# Variants of a minibinder against adenosylcobinamide kinase

The starting design is a helical minibinder of 63 residues that lays its second and third helices against adenosylcobinamide kinase/adenosylcobinamide-phosphate guanylyltransferase from Bacillota. All structures and binding outcomes here are predictions, with no experimental measurements behind them.

Target sequence: MVLIIGGAFQGKLDYAKAEYGLQEKDVFHCDGGSMALDFDKKIINNMQRFVLACVREDIDPRECIDEHADKLHDKIIICDDISQGVVPMDATEREWREMTGRCLVHLGQQADKVIRVFCGIPEVIKGE

Starting binder: MSMRERIRAFAENLPGFPEEDAEQLRGYLPGLTESQLKYALMAFESQAEELKEEGVEIPEILN

Predicted starting complex, target first:
Amino acid sequence: MVLIIGGAFQGKLDYAKAEYGLQEKDVFHCDGGSMALDFDKKIINNMQRFVLACVREDIDPRECIDEHADKLHDKIIICDDISQGVVPMDATEREWREMTGRCLVHLGQQADKVIRVFCGIPEVIKGE
Amino acid sequence: MSMRERIRAFAENLPGFPEEDAEQLRGYLPGLTESQLKYALMAFESQAEELKEEGVEIPEILN
Repeated sequence: MVLIIGGAFQGKLDYAKAEYGLQEKDVFHCDGGSMALDFDKKIINNMQRFVLACVREDIDPRECIDEHADKLHDKIIICDDISQGVVPMDATEREWREMTGRCLVHLGQQADKVIRVFCGIPEVIKGE
Repeated sequence: MSMRERIRAFAENLPGFPEEDAEQLRGYLPGLTESQLKYALMAFESQAEELKEEGVEIPEILN
């Protein structure tokens, strides 16, 4: 499993497509309205929105990740790091930011490779 | 213009590019590999195209 992280709009998806020779048809976009994941796609984009769907259903996203570990092991997971910046006033948004941070730690422990993207620049944090 | 020179030009001249990010990028720039430079340019060129589509004028130095 490859984990790609960074702030919103830092070029994470474009990097993933170019680096791994993938196209838009290989991408599943999480939208926050469902906990469902498309395991036929190589790239799972916007994983923070899967976390949001879990938070709304009062379900721990880390349990869902562990349940599907055999299907996720060969995927490229892209997630915004939303744990930074001003603390939101809304309780659901605070829980979402907290849980996304915990989920990123959990995913990072499972990943063979972790890449951070900043202004298009990839940096290998873990792996080769 | 070299890839490093072009990236610096983007950081200094791209409309709306945050100064904090520009400062951090200037620190990284000398140590970036050729592969990292290519990805950075790809991202900047994509951002510039989005701005053009929104009607934002892009400085001529950025082509």

The site includes two target strands, carrying Phe118, Ile121 and Pro122, joined by a turn at Cys119 and Gly120. Binder residues Asp21, Gln24 and Tyr28 gather around Phe118, while Leu25, Leu32, Gln36 and Ala40 surround Ile121, and Phe17 meets Cys119. The binder's Tyr39 and Met42 reach a neighbouring target helix bearing Asp14, Tyr15, Ala18 and Glu19.

## Asp21Tyr/Gln24Tyr/Ala43Val

In the binder, Asp21 and Gln24 of helix 2 rest against target Phe118, and Ala43 of helix 3 grazes target Cys119 and Gly120. The model suggests that this mutant has lower affinity than the start, which remains the running best. It cannot be placed reliably on the target. The added bulk may crowd the site, though no single edit can be blamed.

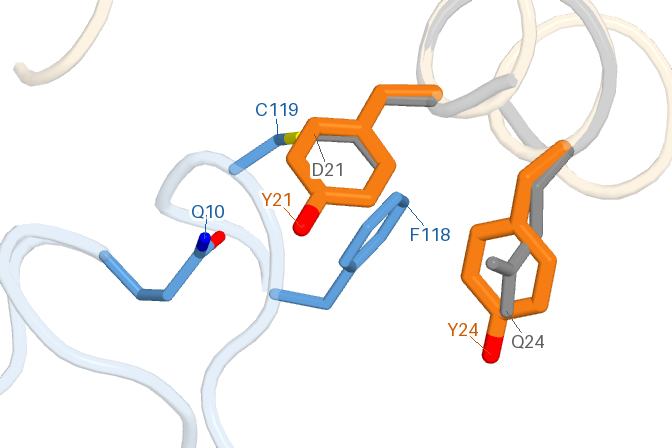
Asp21Tyr and Gln24Tyr are laid onto the starting pose, with old side chains gray, new ones orange, and target Gln10, Phe118 and Cys119 blue. In every panel, a dashed line is a polar contact in that particular model; a bond that most other predictions lack is treated as absent in the text.

## Tyr28Met

Binder Tyr28, in helix 2, leans on target Phe118. Predicted binding improves with methionine here, and this mutant becomes the running best. Met28 keeps Phe118 and also reaches target Ile121, although binder Gln36 stops packing against target Pro122. A flexible, nonpolar chain probably fits across these hydrophobic side chains more easily than a rigid ring.

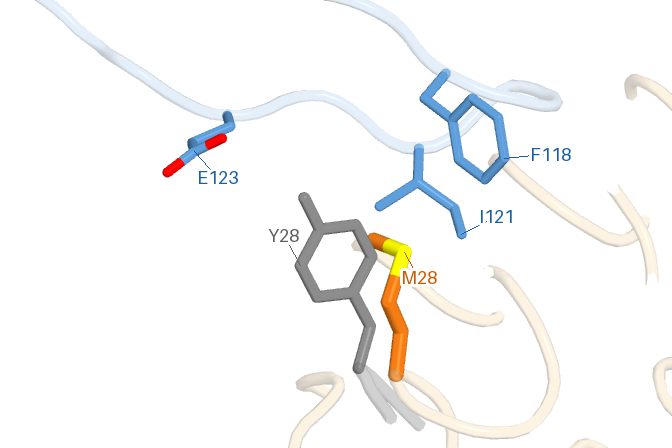
Tyr28Met is shown with target Phe118, Ile121 and Glu123.

## Gln24Ile/Met42Val/Ala43Leu

Binder Gln24 touches target Phe118, Met42 lies against target Asp14 and Ala18, and Ala43 skims the target's turn. For modelled binding, the combination is strongly detrimental, and it is dropped. No dependable pose emerges. Valine may be too short to replace methionine, or leucine too large beside the turn, but the effects cannot be separated.

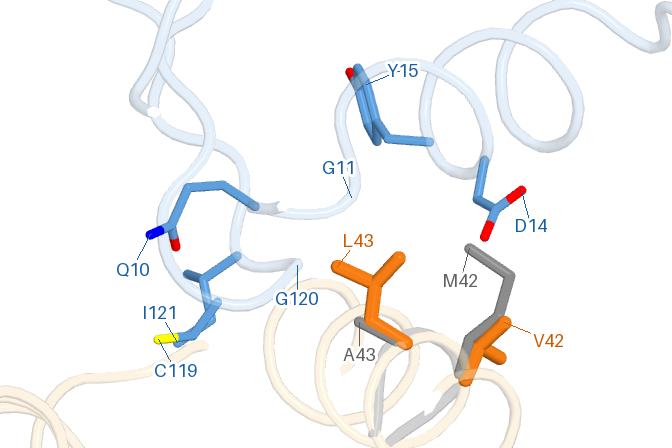
Ala43Leu and Met42Val are overlaid on the earlier pose near target Asp14, Tyr15, Cys119 and Gly120.

## Ala40Pro

Ala40 sits in binder helix 3, against target Ile121. With proline in place, the target is predicted to be engaged far worse than by the running best. The binder's position becomes uncertain. Proline lacks the amide hydrogen used in helical hydrogen bonding, so it probably distorts a helix that supplies much of the interface.

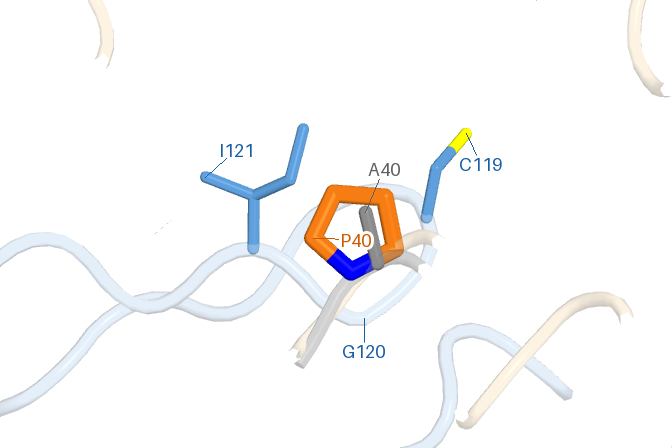
Ala40Pro is superposed on the earlier pose beside target Cys119, Gly120 and Ile121.

## Ala43Gly

This edit removes the binder methyl group that lightly brushes target Cys119 and Gly120. The model suggests that it leaves affinity lower than before, so alanine stays. There is no trustworthy pose to inspect, but glycine tends to loosen helices, and that may matter more than the faint contact.

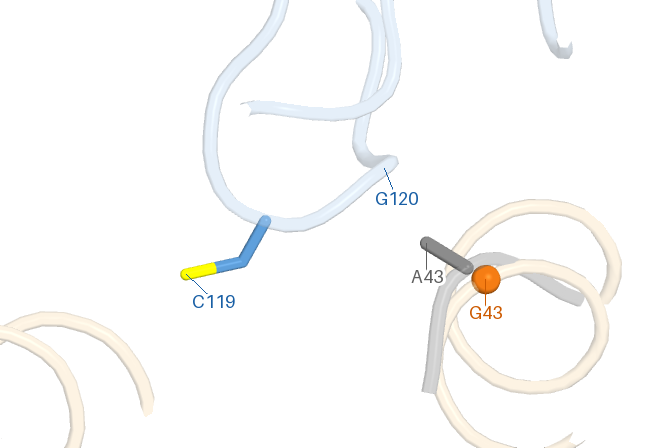
Ala43Gly appears next to target Cys119 and Gly120.

## Met28Phe

Binder Met28 spans target Phe118 and Ile121. Computed binding deteriorates sharply when it becomes phenylalanine, and the complex has no well-defined arrangement. Both aromatic residues tried here rank below methionine, which suggests that shape and flexibility count for more than hydrophobicity alone.

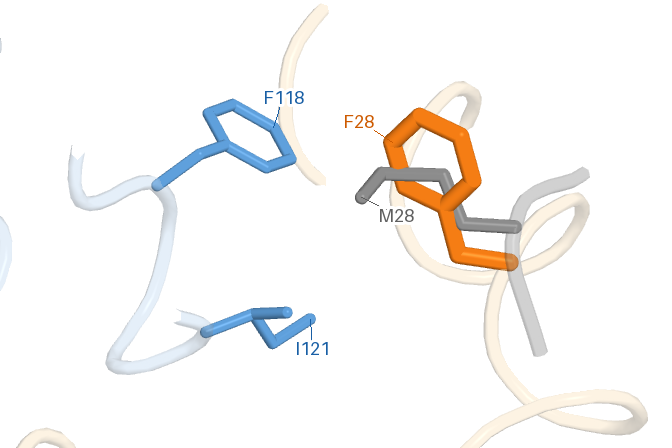
Met28Phe is drawn with target Phe118 and Ile121.

## Ala40Phe

Here a large ring replaces the binder's small side chain against target Ile121. As far as predicted binding goes, the edit is severely detrimental. The model finds no convincing placement, plausibly because helix 3 runs too close to the target at this point to admit a ring.

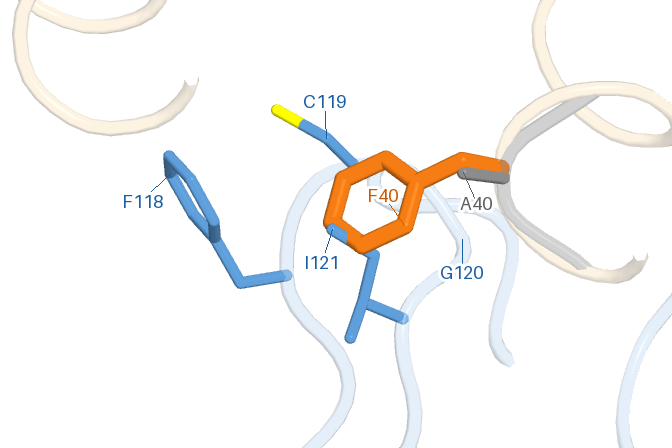
Ala40Phe is laid onto the earlier pose among target Phe118, Cys119, Gly120 and Ile121.

## Leu25Tyr

In the running best, Leu25 of helix 2 makes only glancing contact with target Phe118 and Ile121. With tyrosine there, the binder is expected to engage the target far worse. Its new contacts cannot be read reliably. Leucine may occupy a confined space where a longer side chain with a polar tip fits poorly.

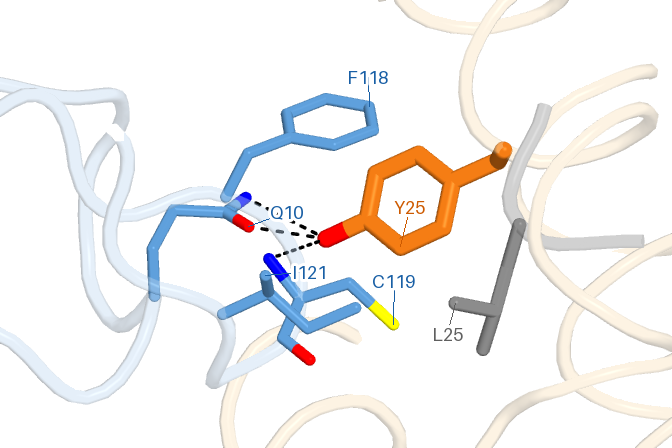
Leu25Tyr is shown with target Gln10, Phe118, Cys119 and Ile121.

## Met42His

Binder Met42 lies along the target helix at Asp14 and Ala18. The model suggests that histidine lowers affinity, so methionine is kept. No settled pose results. A compact polar ring is probably a poor substitute for a pliable chain that can cover the methyl group of Ala18.

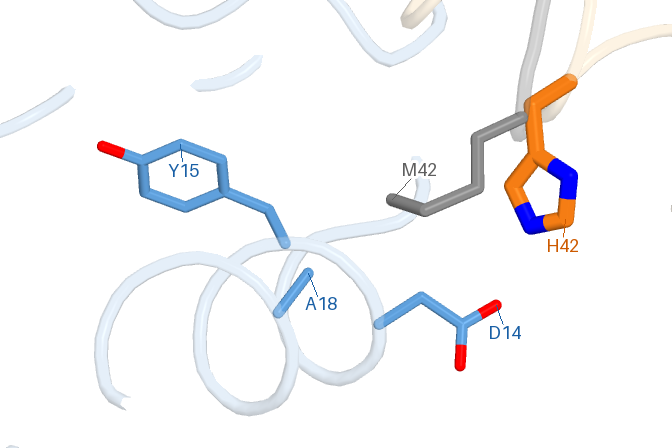
Met42His appears with target Asp14, Tyr15 and Ala18.

## Gln24Ile/Tyr39Val/Ser46His

Binder Gln24 contacts target Phe118, and Ser46 just reaches target Asp14. Binder Tyr39 rests on target Tyr15 and Pro122 and hydrogen-bonds to Glu19. Predicted binding deteriorates greatly after these edits, leaving no credible pose. Losing the tyrosine's contacts is a likely cause, although this mutant alone cannot establish that.

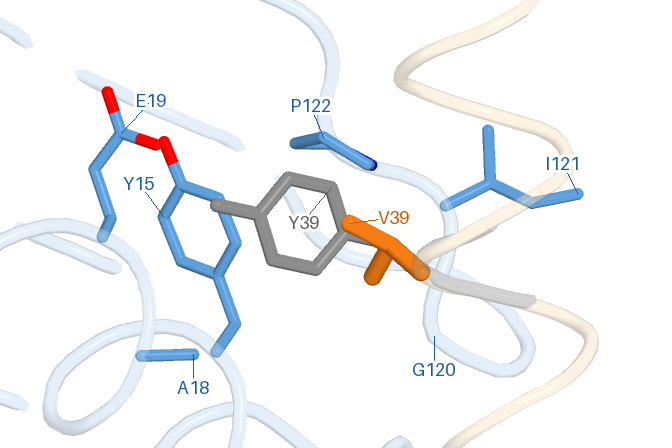
Tyr39Val is overlaid on the earlier pose near target Tyr15, Glu19 and Pro122.

## Tyr39Asn

Binder Tyr39, which links the target helix to target Pro122, now changes alone. For computed binding, asparagine is highly detrimental. The binder is no longer placed with any certainty. Asparagine can form hydrogen bonds, but it presumably lacks both the reach to target Glu19 and the ring's packing surface.

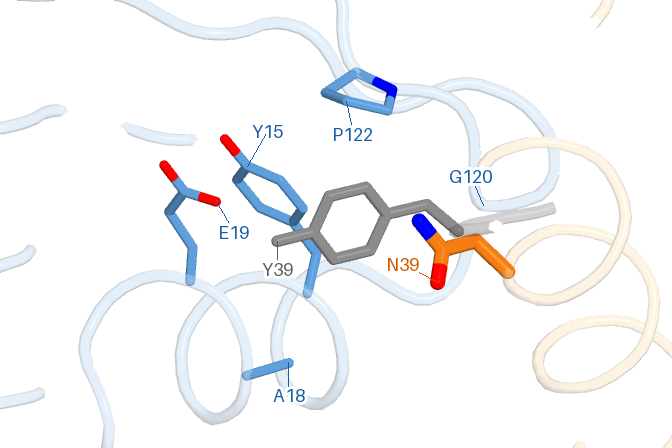
Tyr39Asn is drawn with target Tyr15, Ala18, Glu19, Gly120 and Pro122.

## Tyr39Met

Methionine replaces the same tyrosine between target Tyr15, Glu19 and Pro122. In the model, the target is engaged worse than by the running best.

Met39 retains Pro122 but loses Tyr15 and the bond to Glu19. Elsewhere, binder Asp21 gains a hydrogen bond to target Gln10, and Leu25 settles against target Phe118 and Cys119. However, Met28 loses target Ile121, Met42 loses target Asp14, and Gln36 gives up its bond to the target backbone at Pro122. A long nonpolar chain seems to do only part of tyrosine's job.

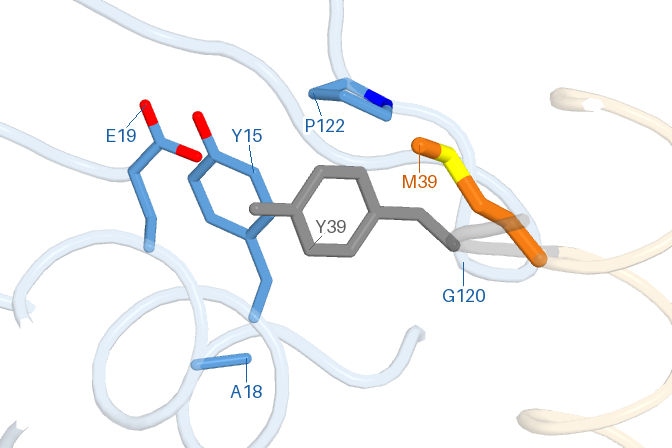
Tyr39Met is shown among target Tyr15, Ala18, Glu19, Gly120 and Pro122.

## Tyr39Val

This mutant puts a short, branched side chain where the binder's ring meets target Tyr15, Glu19 and Pro122. The model suggests that affinity ends up far lower, and it offers no reliable pose. Valine probably cannot span the gap, and it also suits helices poorly. This edit alone could therefore account for the large loss with Gln24Ile/Tyr39Val/Ser46His, though its companions need not be harmless.

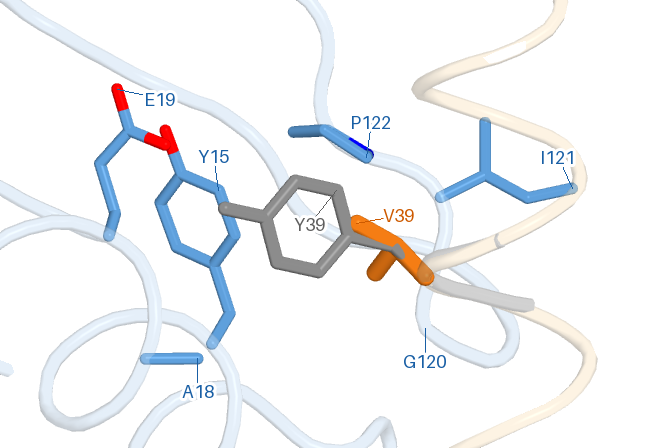
Tyr39Val is superposed on the earlier pose beside target Tyr15, Glu19 and Pro122.

## Gln47Arg

Gln47, farther along binder helix 3, has no persistent contact with the target. Predicted binding improves with arginine, which joins Met28 in the running best. Arg47 lies against Phe9 in a target loop, and its long chain and flat guanidinium group plausibly suit that aromatic ring. Binder Asp21 also gains a hydrogen bond to target Gln10, and Leu25 meets target Cys119, while Gln36 loses its bond to the target backbone.

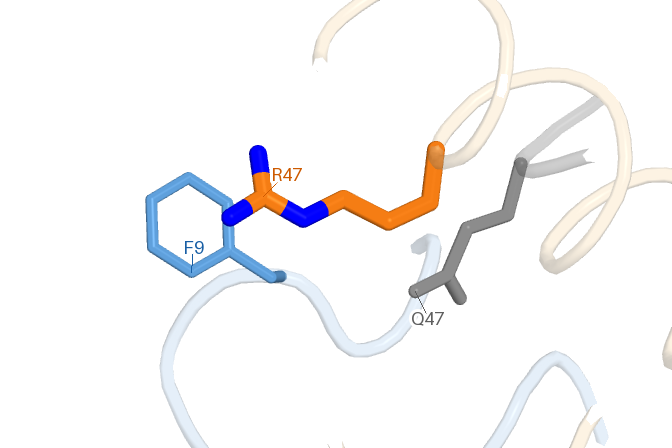
Gln47Arg appears beside target Phe9.

## Gln36Leu

Binder Gln36, early in helix 3, now rests only on target Ile121. As far as modelled binding goes, leucine is about neutral, and the running best keeps glutamine. Leu36 contacts target Pro122 instead, apparently trading one patch of packing for another of similar value.

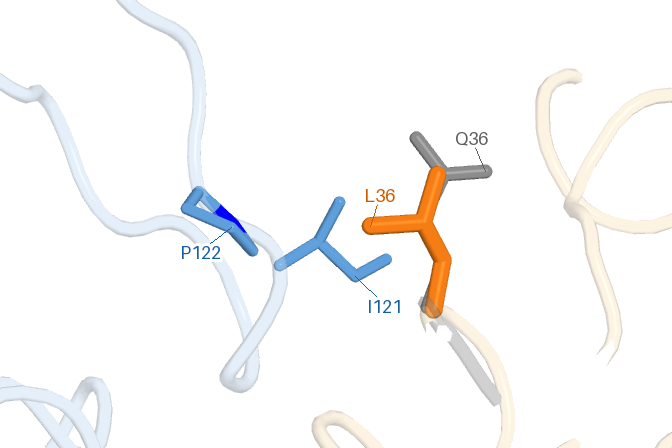
Gln36Leu is drawn with target Ile121 and Pro122.

## Arg47Lys

This edit preserves the positive charge of the binder residue lying against target Phe9. With lysine in place, the target is predicted to be engaged less well, so arginine stays. Lys47 makes no lasting contact, and the return of the bond from binder Gln36 to the target backbone does not compensate. Since glutamine also misses Phe9, arginine's reach and flat end probably matter more than charge alone.

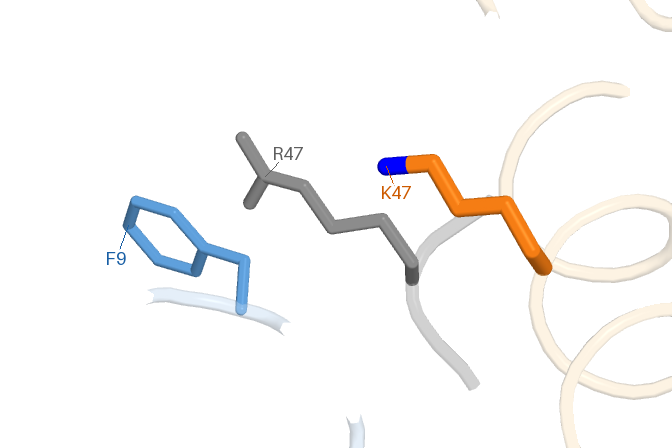
Arg47Lys is shown next to target Phe9.

## Ser35Lys

Ser35, near the beginning of binder helix 3, has no regular partner on the target. The model suggests that lysine raises affinity, and the edit is carried forward. Lys35 forms a salt bridge with target Glu19, which also accepts the hydrogen bond from binder Tyr39. The gain likely comes from reaching a complementary charge without disturbing existing contacts.

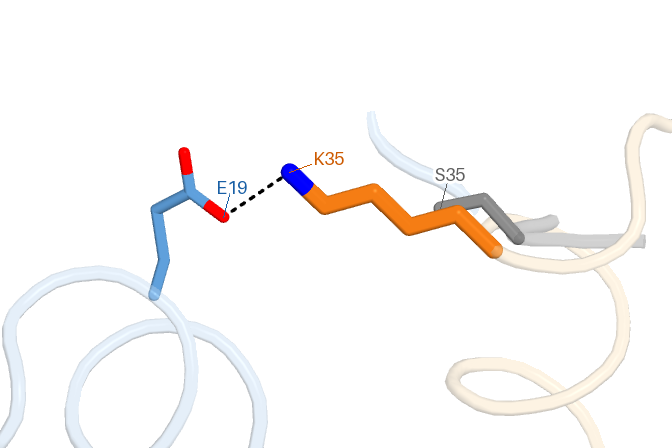
Ser35Lys appears with target Glu19.

## Gln24Glu/Gln36Lys/Ala40Ser

Binder Gln24 sits against target Phe118, while Gln36 and Ala40 both touch target Ile121. Computed binding improves after these edits, making this mutant the running best. Each new residue keeps its predecessor's packing partner, and Ser40 adds a hydrogen bond to the backbone of target Cys119. Serine seems small enough to fit where phenylalanine does not, and it spares the helix the strain of proline. Its bond is an attractive explanation, but the new charges may also contribute, and none of the edits is tested alone.

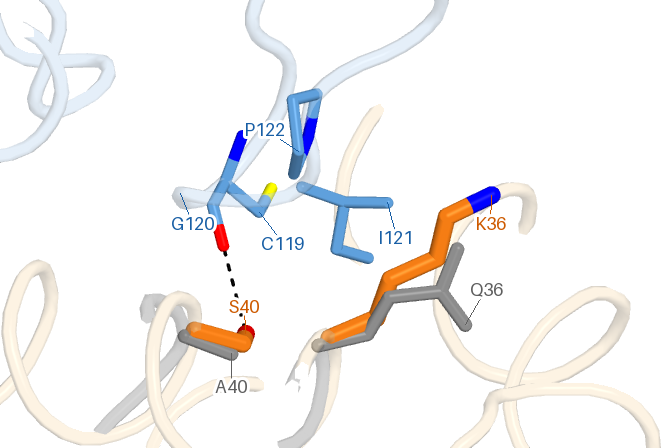
Ala40Ser and Gln36Lys are shown with target Cys119, Gly120, Ile121 and Pro122.

## Gln24Glu/Tyr28Met/Ser35Lys/Gln36Lys/Ala40Ser/Gln47Arg

The best design of the series combines these edits. It is predicted to bind far better than the start, and its interface is modelled with confidence.

Final binder: MSMRERIRAFAENLPGFPEEDAEELRGMLPGLTEKKLKYSLMAFESRAEELKEEGVEIPEILN

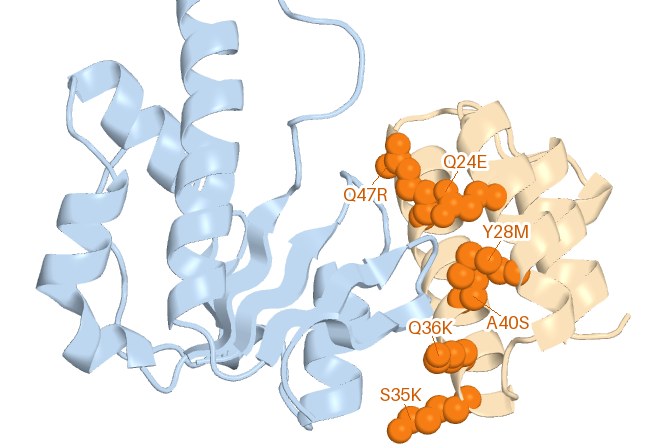
The whole final complex shows the target in pale blue and the binder in pale orange, with side chains that differ from the start as orange spheres.

## What this target wants from a binder

The predictions favor close, mostly nonpolar packing around target Phe118, Cys119 and Ile121. Binder Phe17, Leu25, Met28, Leu32 and Phe44 supply it, with flexible methionine preferred to an aromatic ring at position 28. Where helix 3 passes the target's turn, small residues do best: serine or alanine at position 40, and alanine at 43.

Along the target helix, they favor tyrosine at binder position 39, whose ring and hydroxyl together engage target Tyr15, Pro122 and Glu19, and methionine at 42. Around this core, they favor lysine at 35 for target Glu19 and arginine at 47 for target Phe9. The final model also has hydrogen bonds from binder Asp21 to target Gln10 and from binder Ser46 to target Asp14, though neither position is varied alone. Position 36 looks tolerant, and its bond to the target backbone appears dispensable.

The predictions argue against proline at binder position 40, glycine at 43, histidine at 42, lysine at 47, the aromatic rings tried at 25, 28 and 40, and every tested replacement of Tyr39.